The target was a thioredoxin family protein from Bacillota. Its binding site took in the family's characteristic cysteine motif, a neighboring tyrosine-rich loop and several acidic residues.

Target sequence: MKEITYFYLKGCPYCRKADVLIERLIGENPHFADIPITKIEESENPEIAESYDYYYVPCLWIGQEKLHEGAPTKEQMRKALERALEE

The starting design, a helical minibinder of 71 residues: GERERIEKIFRSLAKVMSKRGKAPMREIWKETGVEDAEELIDLFVEYHEKRVSPDTAEAVKEMLREALSQN

This is the structural model for those sequences.
Amino acid sequence: MKEITYFYLKGCPYCRKADVLIERLIGENPHFADIPITKIEESENPEIAESYDYYYVPCLWIGQEKLHEGAPTKEQMRKALERALEE
Amino acid sequence: GERERIEKIFRSLAKVMSKRGKAPMREIWKETGVEDAEELIDLFVEYHEKRVSPDTAEAVKEMLREALSQN
Repeated sequence: MKEITYFYLKGCPYCRKADVLIERLIGENPHFADIPITKIEESENPEIAESYDYYYVPCLWIGQEKLHEGAPTKEQMRKALERALEE
Repeated sequence: GERERIEKIFRSLAKVMSKRGKAPMREIWKETGVEDAEELIDLFVEYHEKRVSPDTAEAVKEMLREALSQN
């Protein structure tokens, strides 16, 4: 499986929704809990964040492959987690 | 007024937009001279439709219009 890098901002309502959706998806499929997710707050890590090409948070990556950017739906979060389980 | 509506646009964007995204938005406003908040939203969405998914651009458009309707 692959590691997800997850950029967020404190106070972002889309990021709060993504967190809730990911938690629900893990409850539905426990294999999602095995995925390493590194959460990075952009304002605290500007140099790291600047090396990734994104405009909106939440933004999810595997390496330099962008999985998601912006307001999330449950299906979008499921696809991102499924992508991380692929070999 | 219209200035307050435009300030609402930028405050709303600041909650969800990266530093990389915010700088072009102020530049677009400065260069176009647009004074109508609804027109400014359309310009911002057009800029990002080339750079983010259509779903992301539409969600931001809806968020900004909702913020303005609360005048």

On the target, the motif contributed C12, P13 and Y14, the loop ran from Y52 to V57, and E42, E50 and the stretch from E69 to A71 also belonged to the site. All structures and binding effects described here were computed, and none was checked by experiment. Each trial was made from the current lead, initially the starting design, and compared with it. Mutations always refer to the binder.

Trial 1 made D55→L in helix 4, where the aspartate had only grazed target Q76. The modelled interaction got much weaker, and the variant could not be placed reliably on the target. So faint a contact does not explain the loss, though leucine may have been a poor substitute for a polar residue near the start of a helix.

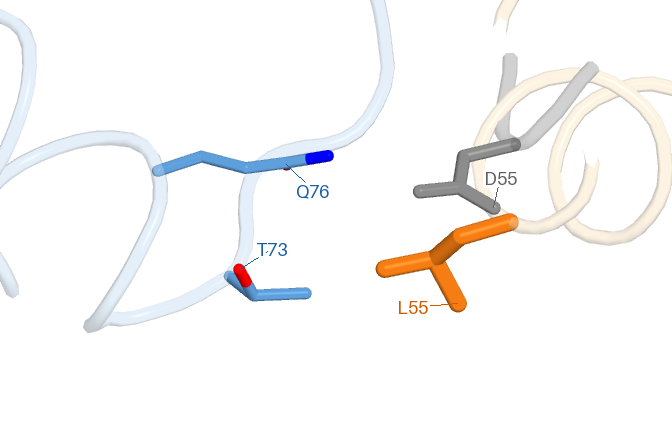
D55→L near target T73 and Q76, overlaid on the earlier pose, with the old side chain gray, the new one orange and target residues blue. Here and below, any dashes link polar atoms that lie close in one sampled model; only those that persist from model to model count as bonds in the text.

Trial 2 combined S18→L, T56→N and V60→F. Loop residue S18 had rested against target Y54 and Y55 and hydrogen-bonded to their backbone. In helix 4, T56 and V60 had both touched target Y56, with T56 also bonding to the backbone of target E69. The variant underperformed badly in silico and had no dependable binding mode. Leucine lacks serine's hydroxyl and phenylalanine may have crowded the target tyrosine, but the effects were not separated.

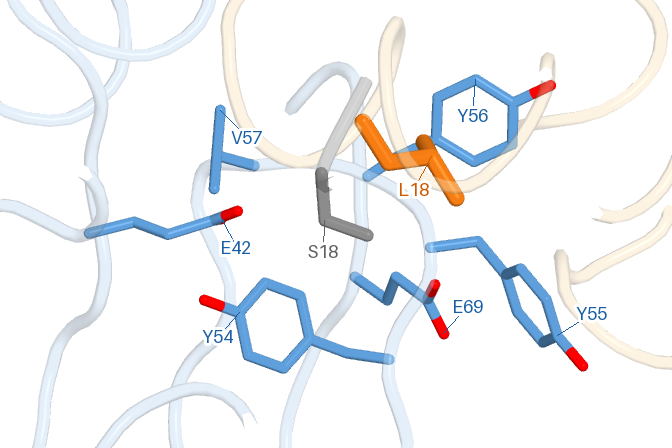
S18→L overlaid on the earlier pose, with target Y54, Y55, Y56 and V57.

Trial 3 introduced K19→Y, R51→D and V60→Y. The backbone of K19 in helix 2 had bonded to target E42, R51 in helix 3 had lain against target Y55, and V60 had met target Y56. The set was computed to be strongly unfavorable, leaving the new contacts uncertain. A short, negative aspartate would plausibly cover an aromatic ring less well than arginine, and tyrosine may have been too large at position 60.

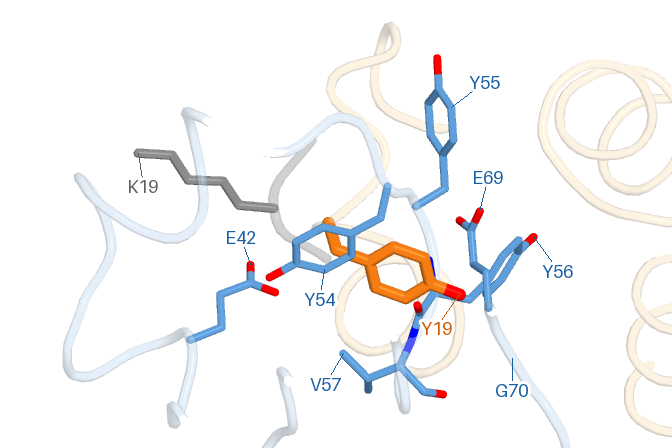
K19→Y overlaid on the earlier pose, with target residues including E42, Y54 and Y55.

Trial 4 tested V16→F, K19→Y and Y47→L. V16, at the end of helix 1, had nestled among target C12, P13, Y14 and Y56 while pairing its backbone with target V57. K19 had bonded to target E42, and Y47 in helix 3 had brushed target Y55. The modelled interaction got weaker, and no trustworthy arrangement emerged. Phenylalanine may have outgrown the space that valine occupied, although either other mutation could have contributed.

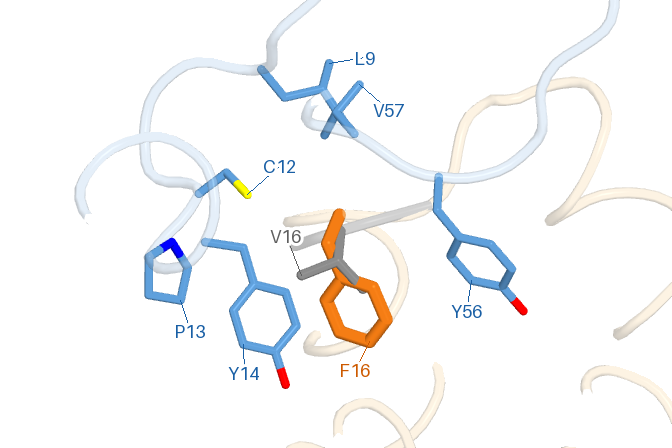
V16→F among target C12, P13, Y14, Y56 and V57.

Trial 5 paired R51→K with V60→T, at positions that had leaned on target Y55 and Y56, respectively. This pair underperformed by a wide margin in silico, with no clear placement on the target. Threonine is about the size of valine, so one possible cause was a hydroxyl entering a packed spot without a suitable partner.

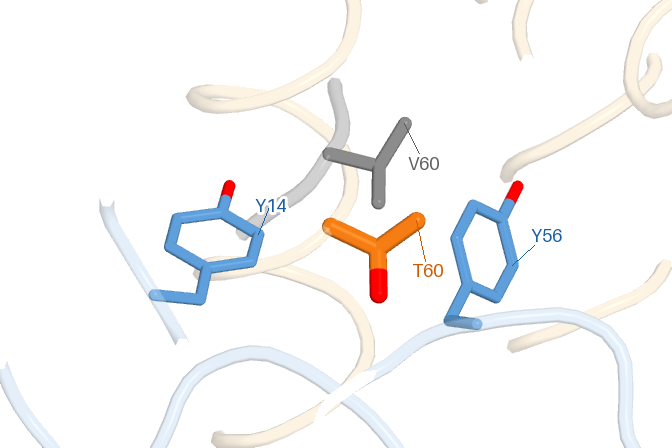
V60→T overlaid on the earlier pose, beside target Y14 and Y56.

Trial 6 made M17→G in the loop after helix 1, where methionine had pressed against target Y56. The mutation was computed to be unfavorable, and the binder's position became uncertain. Glycine offers no side chain to an aromatic ring, and it probably also loosened a segment whose backbone paired with the target.

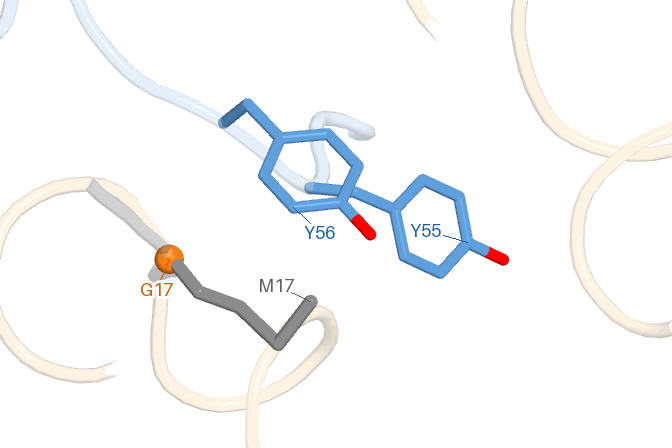
M17→G beside target Y55 and Y56.

Trial 7 brought together R20→A, H48→Y and M63→I. R20 in helix 2 had formed a salt bridge with target D53, bonded to the backbone of target E50 and lain along target Y55. H48 in helix 3 had touched and hydrogen-bonded to target Y56, while M63 in helix 4 had just reached target Y14. The modelled interaction got far weaker, and no new contacts could be assigned. Alanine has neither arginine's charge nor its reach, which made it a likely but unproven contributor.

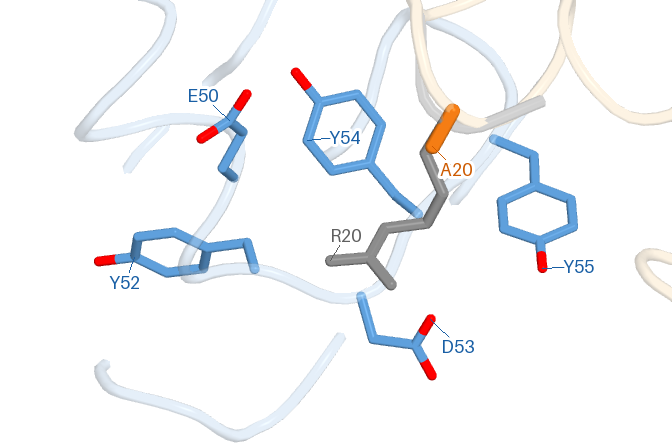
R20→A with target E50, D53 and Y55.

Trial 8 combined R51→K and M63→Y, replacing the arginine against target Y55 and the methionine at the edge of target Y14. Predicted binding was essentially unchanged, so the current lead stayed. K51 still lay against target Y55, and Y63 made fuller contact with target Y14. Lysine's long, positive side chain appeared to be an adequate stand-in for arginine here, while the added aromatic contact brought no evident net gain.

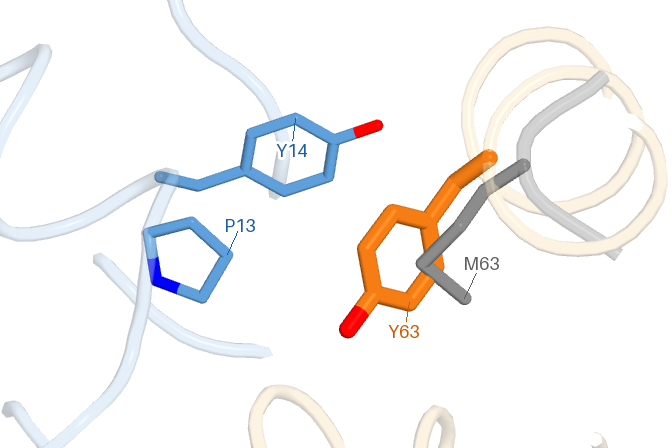
M63→Y next to target P13 and Y14.

Trial 9 placed A59→P in helix 4, where alanine had lightly touched target Y14 and A71. It was computed to be highly unfavorable and yielded no credible complex. Proline cannot donate a helical backbone hydrogen bond, so it probably distorted the helix that presented binder T56 and V60.

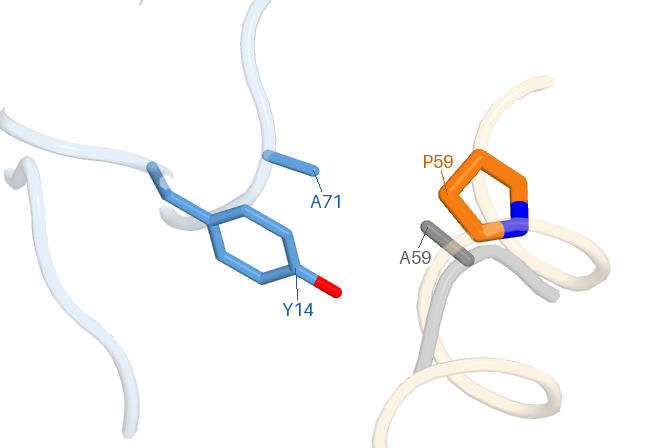
A59→P overlaid on the earlier pose, near target Y14 and A71.

Trial 10 joined V16→I to R51→E. The valine had sat between the target's cysteine motif and its Y56, and the arginine had covered target Y55. In silico the variant underperformed severely, and its docking was unresolved. The extra methyl group may have been hard to accommodate, or glutamate may have been repelled by an already acidic site.

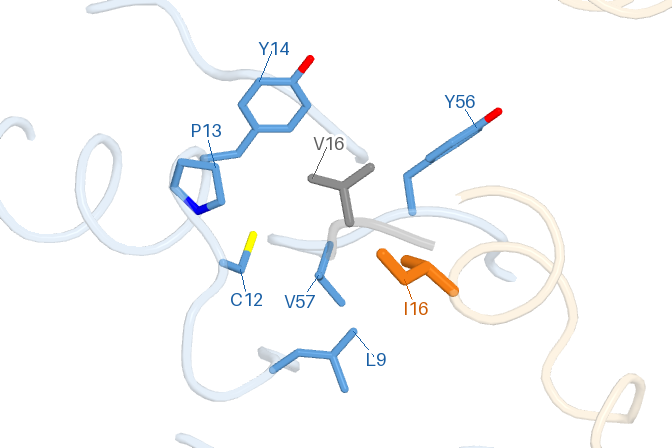
V16→I overlaid on the earlier pose, among target C12, P13, Y14 and Y56.

Trial 11 made R20→N and Y47→L. R20 had engaged target E50, D53 and Y55, whereas Y47 had only skimmed target Y55. The modelled interaction got much weaker, with no reliable geometry to inspect. Asparagine is short and neutral, so loss of the salt bridge was a reasonable suspect, though removing Y47 could also have disturbed the binder's own packing.

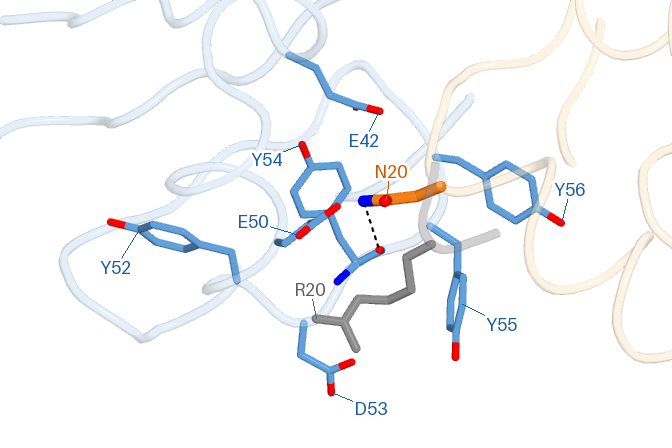
R20→N with target residues including E50, D53 and Y55.

Trial 12 introduced K15→E, R20→S and R51→Q. K15 in helix 1 had made glancing contact with target L9, C12 and P13. Both arginines had touched target Y55, and R20 had also held target E50 and D53. The combination was computed to be very unfavorable and gave no settled pose. Removing three positive charges and adding a negative one probably suited the acidic surface poorly.

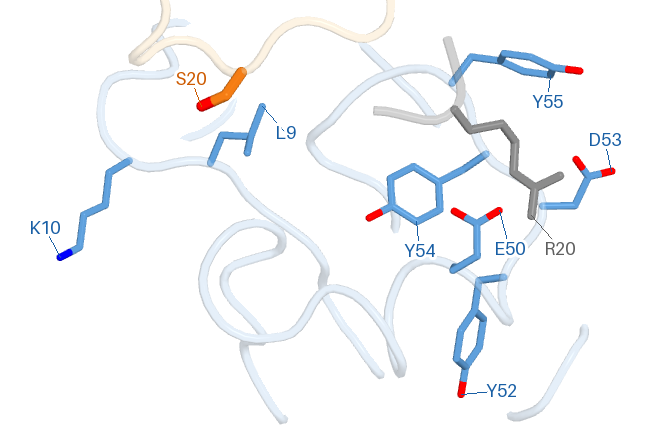
R20→S overlaid on the earlier pose, with target E50, D53 and Y55.

Trial 13 tested V16→L, R20→H and A59→V. V16 had fitted against the target's cysteine motif, R20 had paired with target D53, and A59 had sat just within reach of target Y14 and A71. The variant greatly underperformed in silico, and its contacts could not be trusted. Larger side chains at positions 16 and 59 may have crowded the interface, and a mostly neutral histidine was unlikely to preserve the salt bridge.

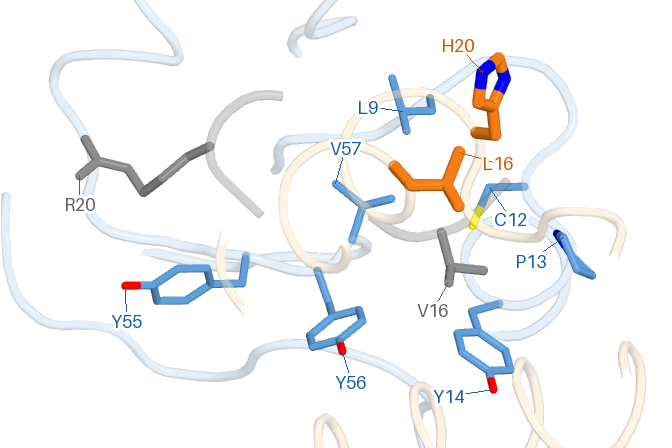
V16→L and R20→H overlaid on the earlier pose, with target C12, P13, Y14, Y55 and Y56.

Trial 14 combined H48→I, R51→K and V60→T. H48 and V60 had both contacted target Y56, the histidine also through a hydrogen bond, and R51 had rested on target Y55. The modelled interaction got stronger, and this variant became the current lead. I48 packed against target Y56, K51 kept the contact with target Y55, and T60 hydrogen-bonded to target Y56 and, through its backbone, to target Y14. Binder V52 gained contact with target E69, while binder T56 lost its bond to that residue's backbone.

Only H48→I distinguished this variant from trial 5, so it made the difference in that background. Positions 48 and 60 seemed to have traded roles, with one polar partner and one nonpolar neighbor for target Y56 in either arrangement. Histidine and threonine together may have competed for the same tyrosine. Isoleucine was never tried alone.

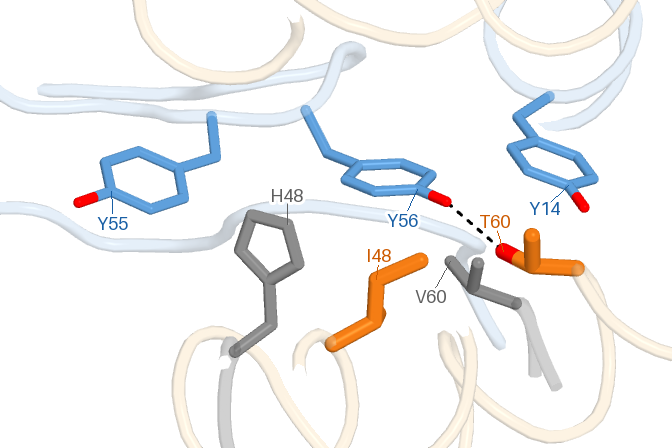
V60→T and H48→I with target Y14, Y55 and Y56.

Trial 15 made S12→A in helix 1, at a position with no persistent target contact. The variant outperformed the current lead in silico and replaced it. A12 also stayed clear of the target, but binder M63 settled against target Y14, while binder V16 lost contact with target C12 and binder T60 lost its backbone bond to target Y14. These shifts do not clearly explain the gain. Alanine favors helices more than serine does and may have steadied the one leading to V16.

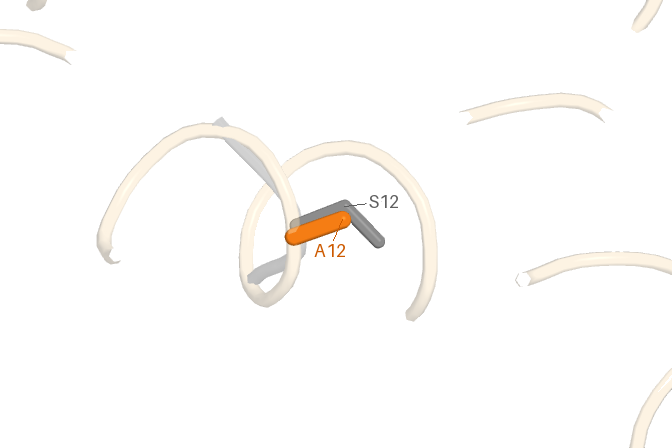
S12→A, with no target residue close enough to be drawn.

Trial 16 made L43→I in helix 3, where leucine had no lasting contact with the target. The mutation was computed to be unfavorable and was dropped. I43 remained off the interface, yet binder K51, V52 and T56 lost their packing against target Y55, E69 and G70, respectively. Meanwhile binder V16 gained contact with target C12 and P13, and binder T60 regained its backbone bond to target Y14. Branching closer to the backbone may have altered the packing between helices and tilted the binder toward the cysteine motif.

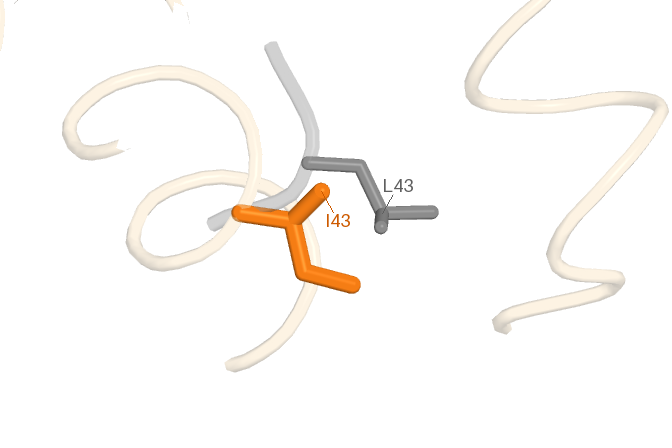
L43→I, with no target residue near enough to appear.

Trial 17 paired T32→S with M63→Y. T32 in helix 2 had made no regular target contact, and M63 had lain against target Y14. The modelled interaction got stronger, and both mutations entered the current lead. S32 stayed away from the target, Y63 rested on target P13, and binder R20 added a salt bridge with target E50. Aromatic rings often stack well on proline, which may have helped. However, M63→Y had been part of a neutral pair in trial 8, and neither mutation was isolated.

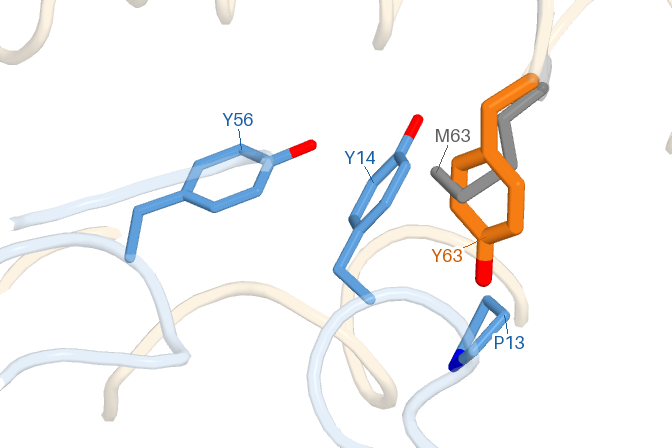
M63→Y with target P13, Y14 and Y56.

Trial 18 introduced I48→F and T60→M, where isoleucine had packed against target Y56 and threonine had hydrogen-bonded to it. The variant underperformed heavily in silico and was not kept. F48 only grazed target Y55, and M60 touched target Y56 without the hydrogen bond. Binder T56 lost its contacts with target G70 and A71, and binder A59 no longer packed against target Y14, although binder Y63 now did. The bulkier pair probably displaced helix 4 while depriving target Y56 of its polar partner.

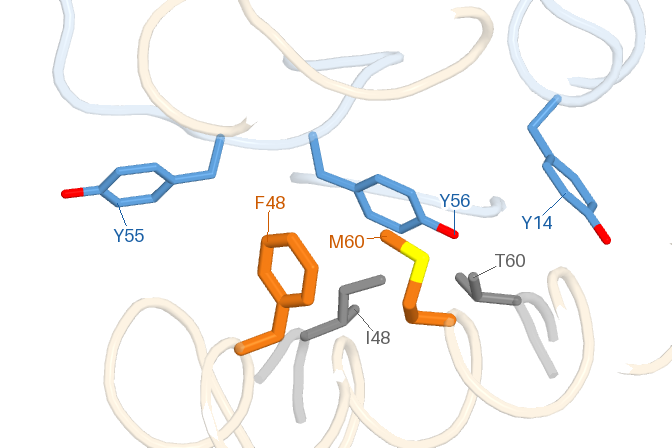
T60→M and I48→F with target Y14, Y55 and Y56.

The best design overall came from trial 17 and carried S12→A, T32→S, H48→I, R51→K, V60→T and M63→Y. Its modelled interaction was far stronger than that of the starting design, and its interface was predicted with confidence.

Final sequence: GERERIEKIFRALAKVMSKRGKAPMREIWKESGVEDAEELIDLFVEYIEKKVSPDTAEATKEYLREALSQN

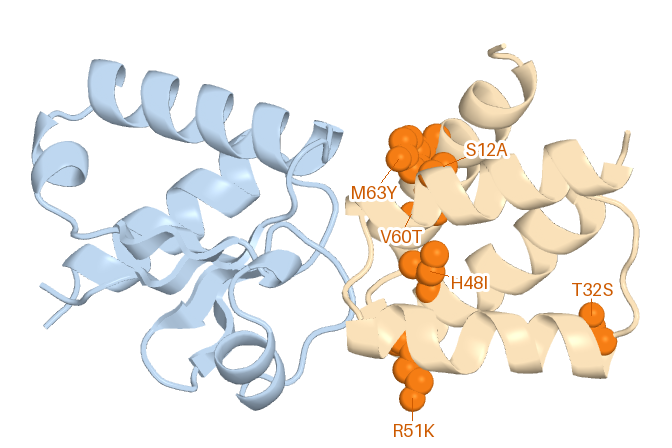
The whole final complex, with the target pale blue, the binder pale orange and side chains that differ from the start shown as orange spheres.

The predictions favored a binder that surrounded target Y56 and followed the backbone of its loop. Binder V16 and S18 paired with the backbone of target V57 and Y55, while binder V16, M17, I48, V52 and T56 packed around target Y56. That tyrosine appeared to want both a hydrogen-bonding partner and a modest nonpolar neighbor from binder positions 48 and 60, best supplied by I48 with T60. Long, positive side chains suited binder positions 20 and 51, with arginine reaching target E50 and D53, and lysine or arginine lying on target Y55. Beside the cysteine motif, the favored binder had a small A59 against target Y14 and an aromatic Y63 against target P13. Away from the interface, the predictions preferred alanine at binder position 12 and leucine at 43.

They disfavored glycine at binder position 17, leucine at 55 and proline at 59, each tested alone. Variants that enlarged V16 or S18, replaced R20, removed the positive charge at 51, or put bulky residues at 48 or 60 also underperformed in silico, although those mutations always came in combination and their individual costs remained uncertain.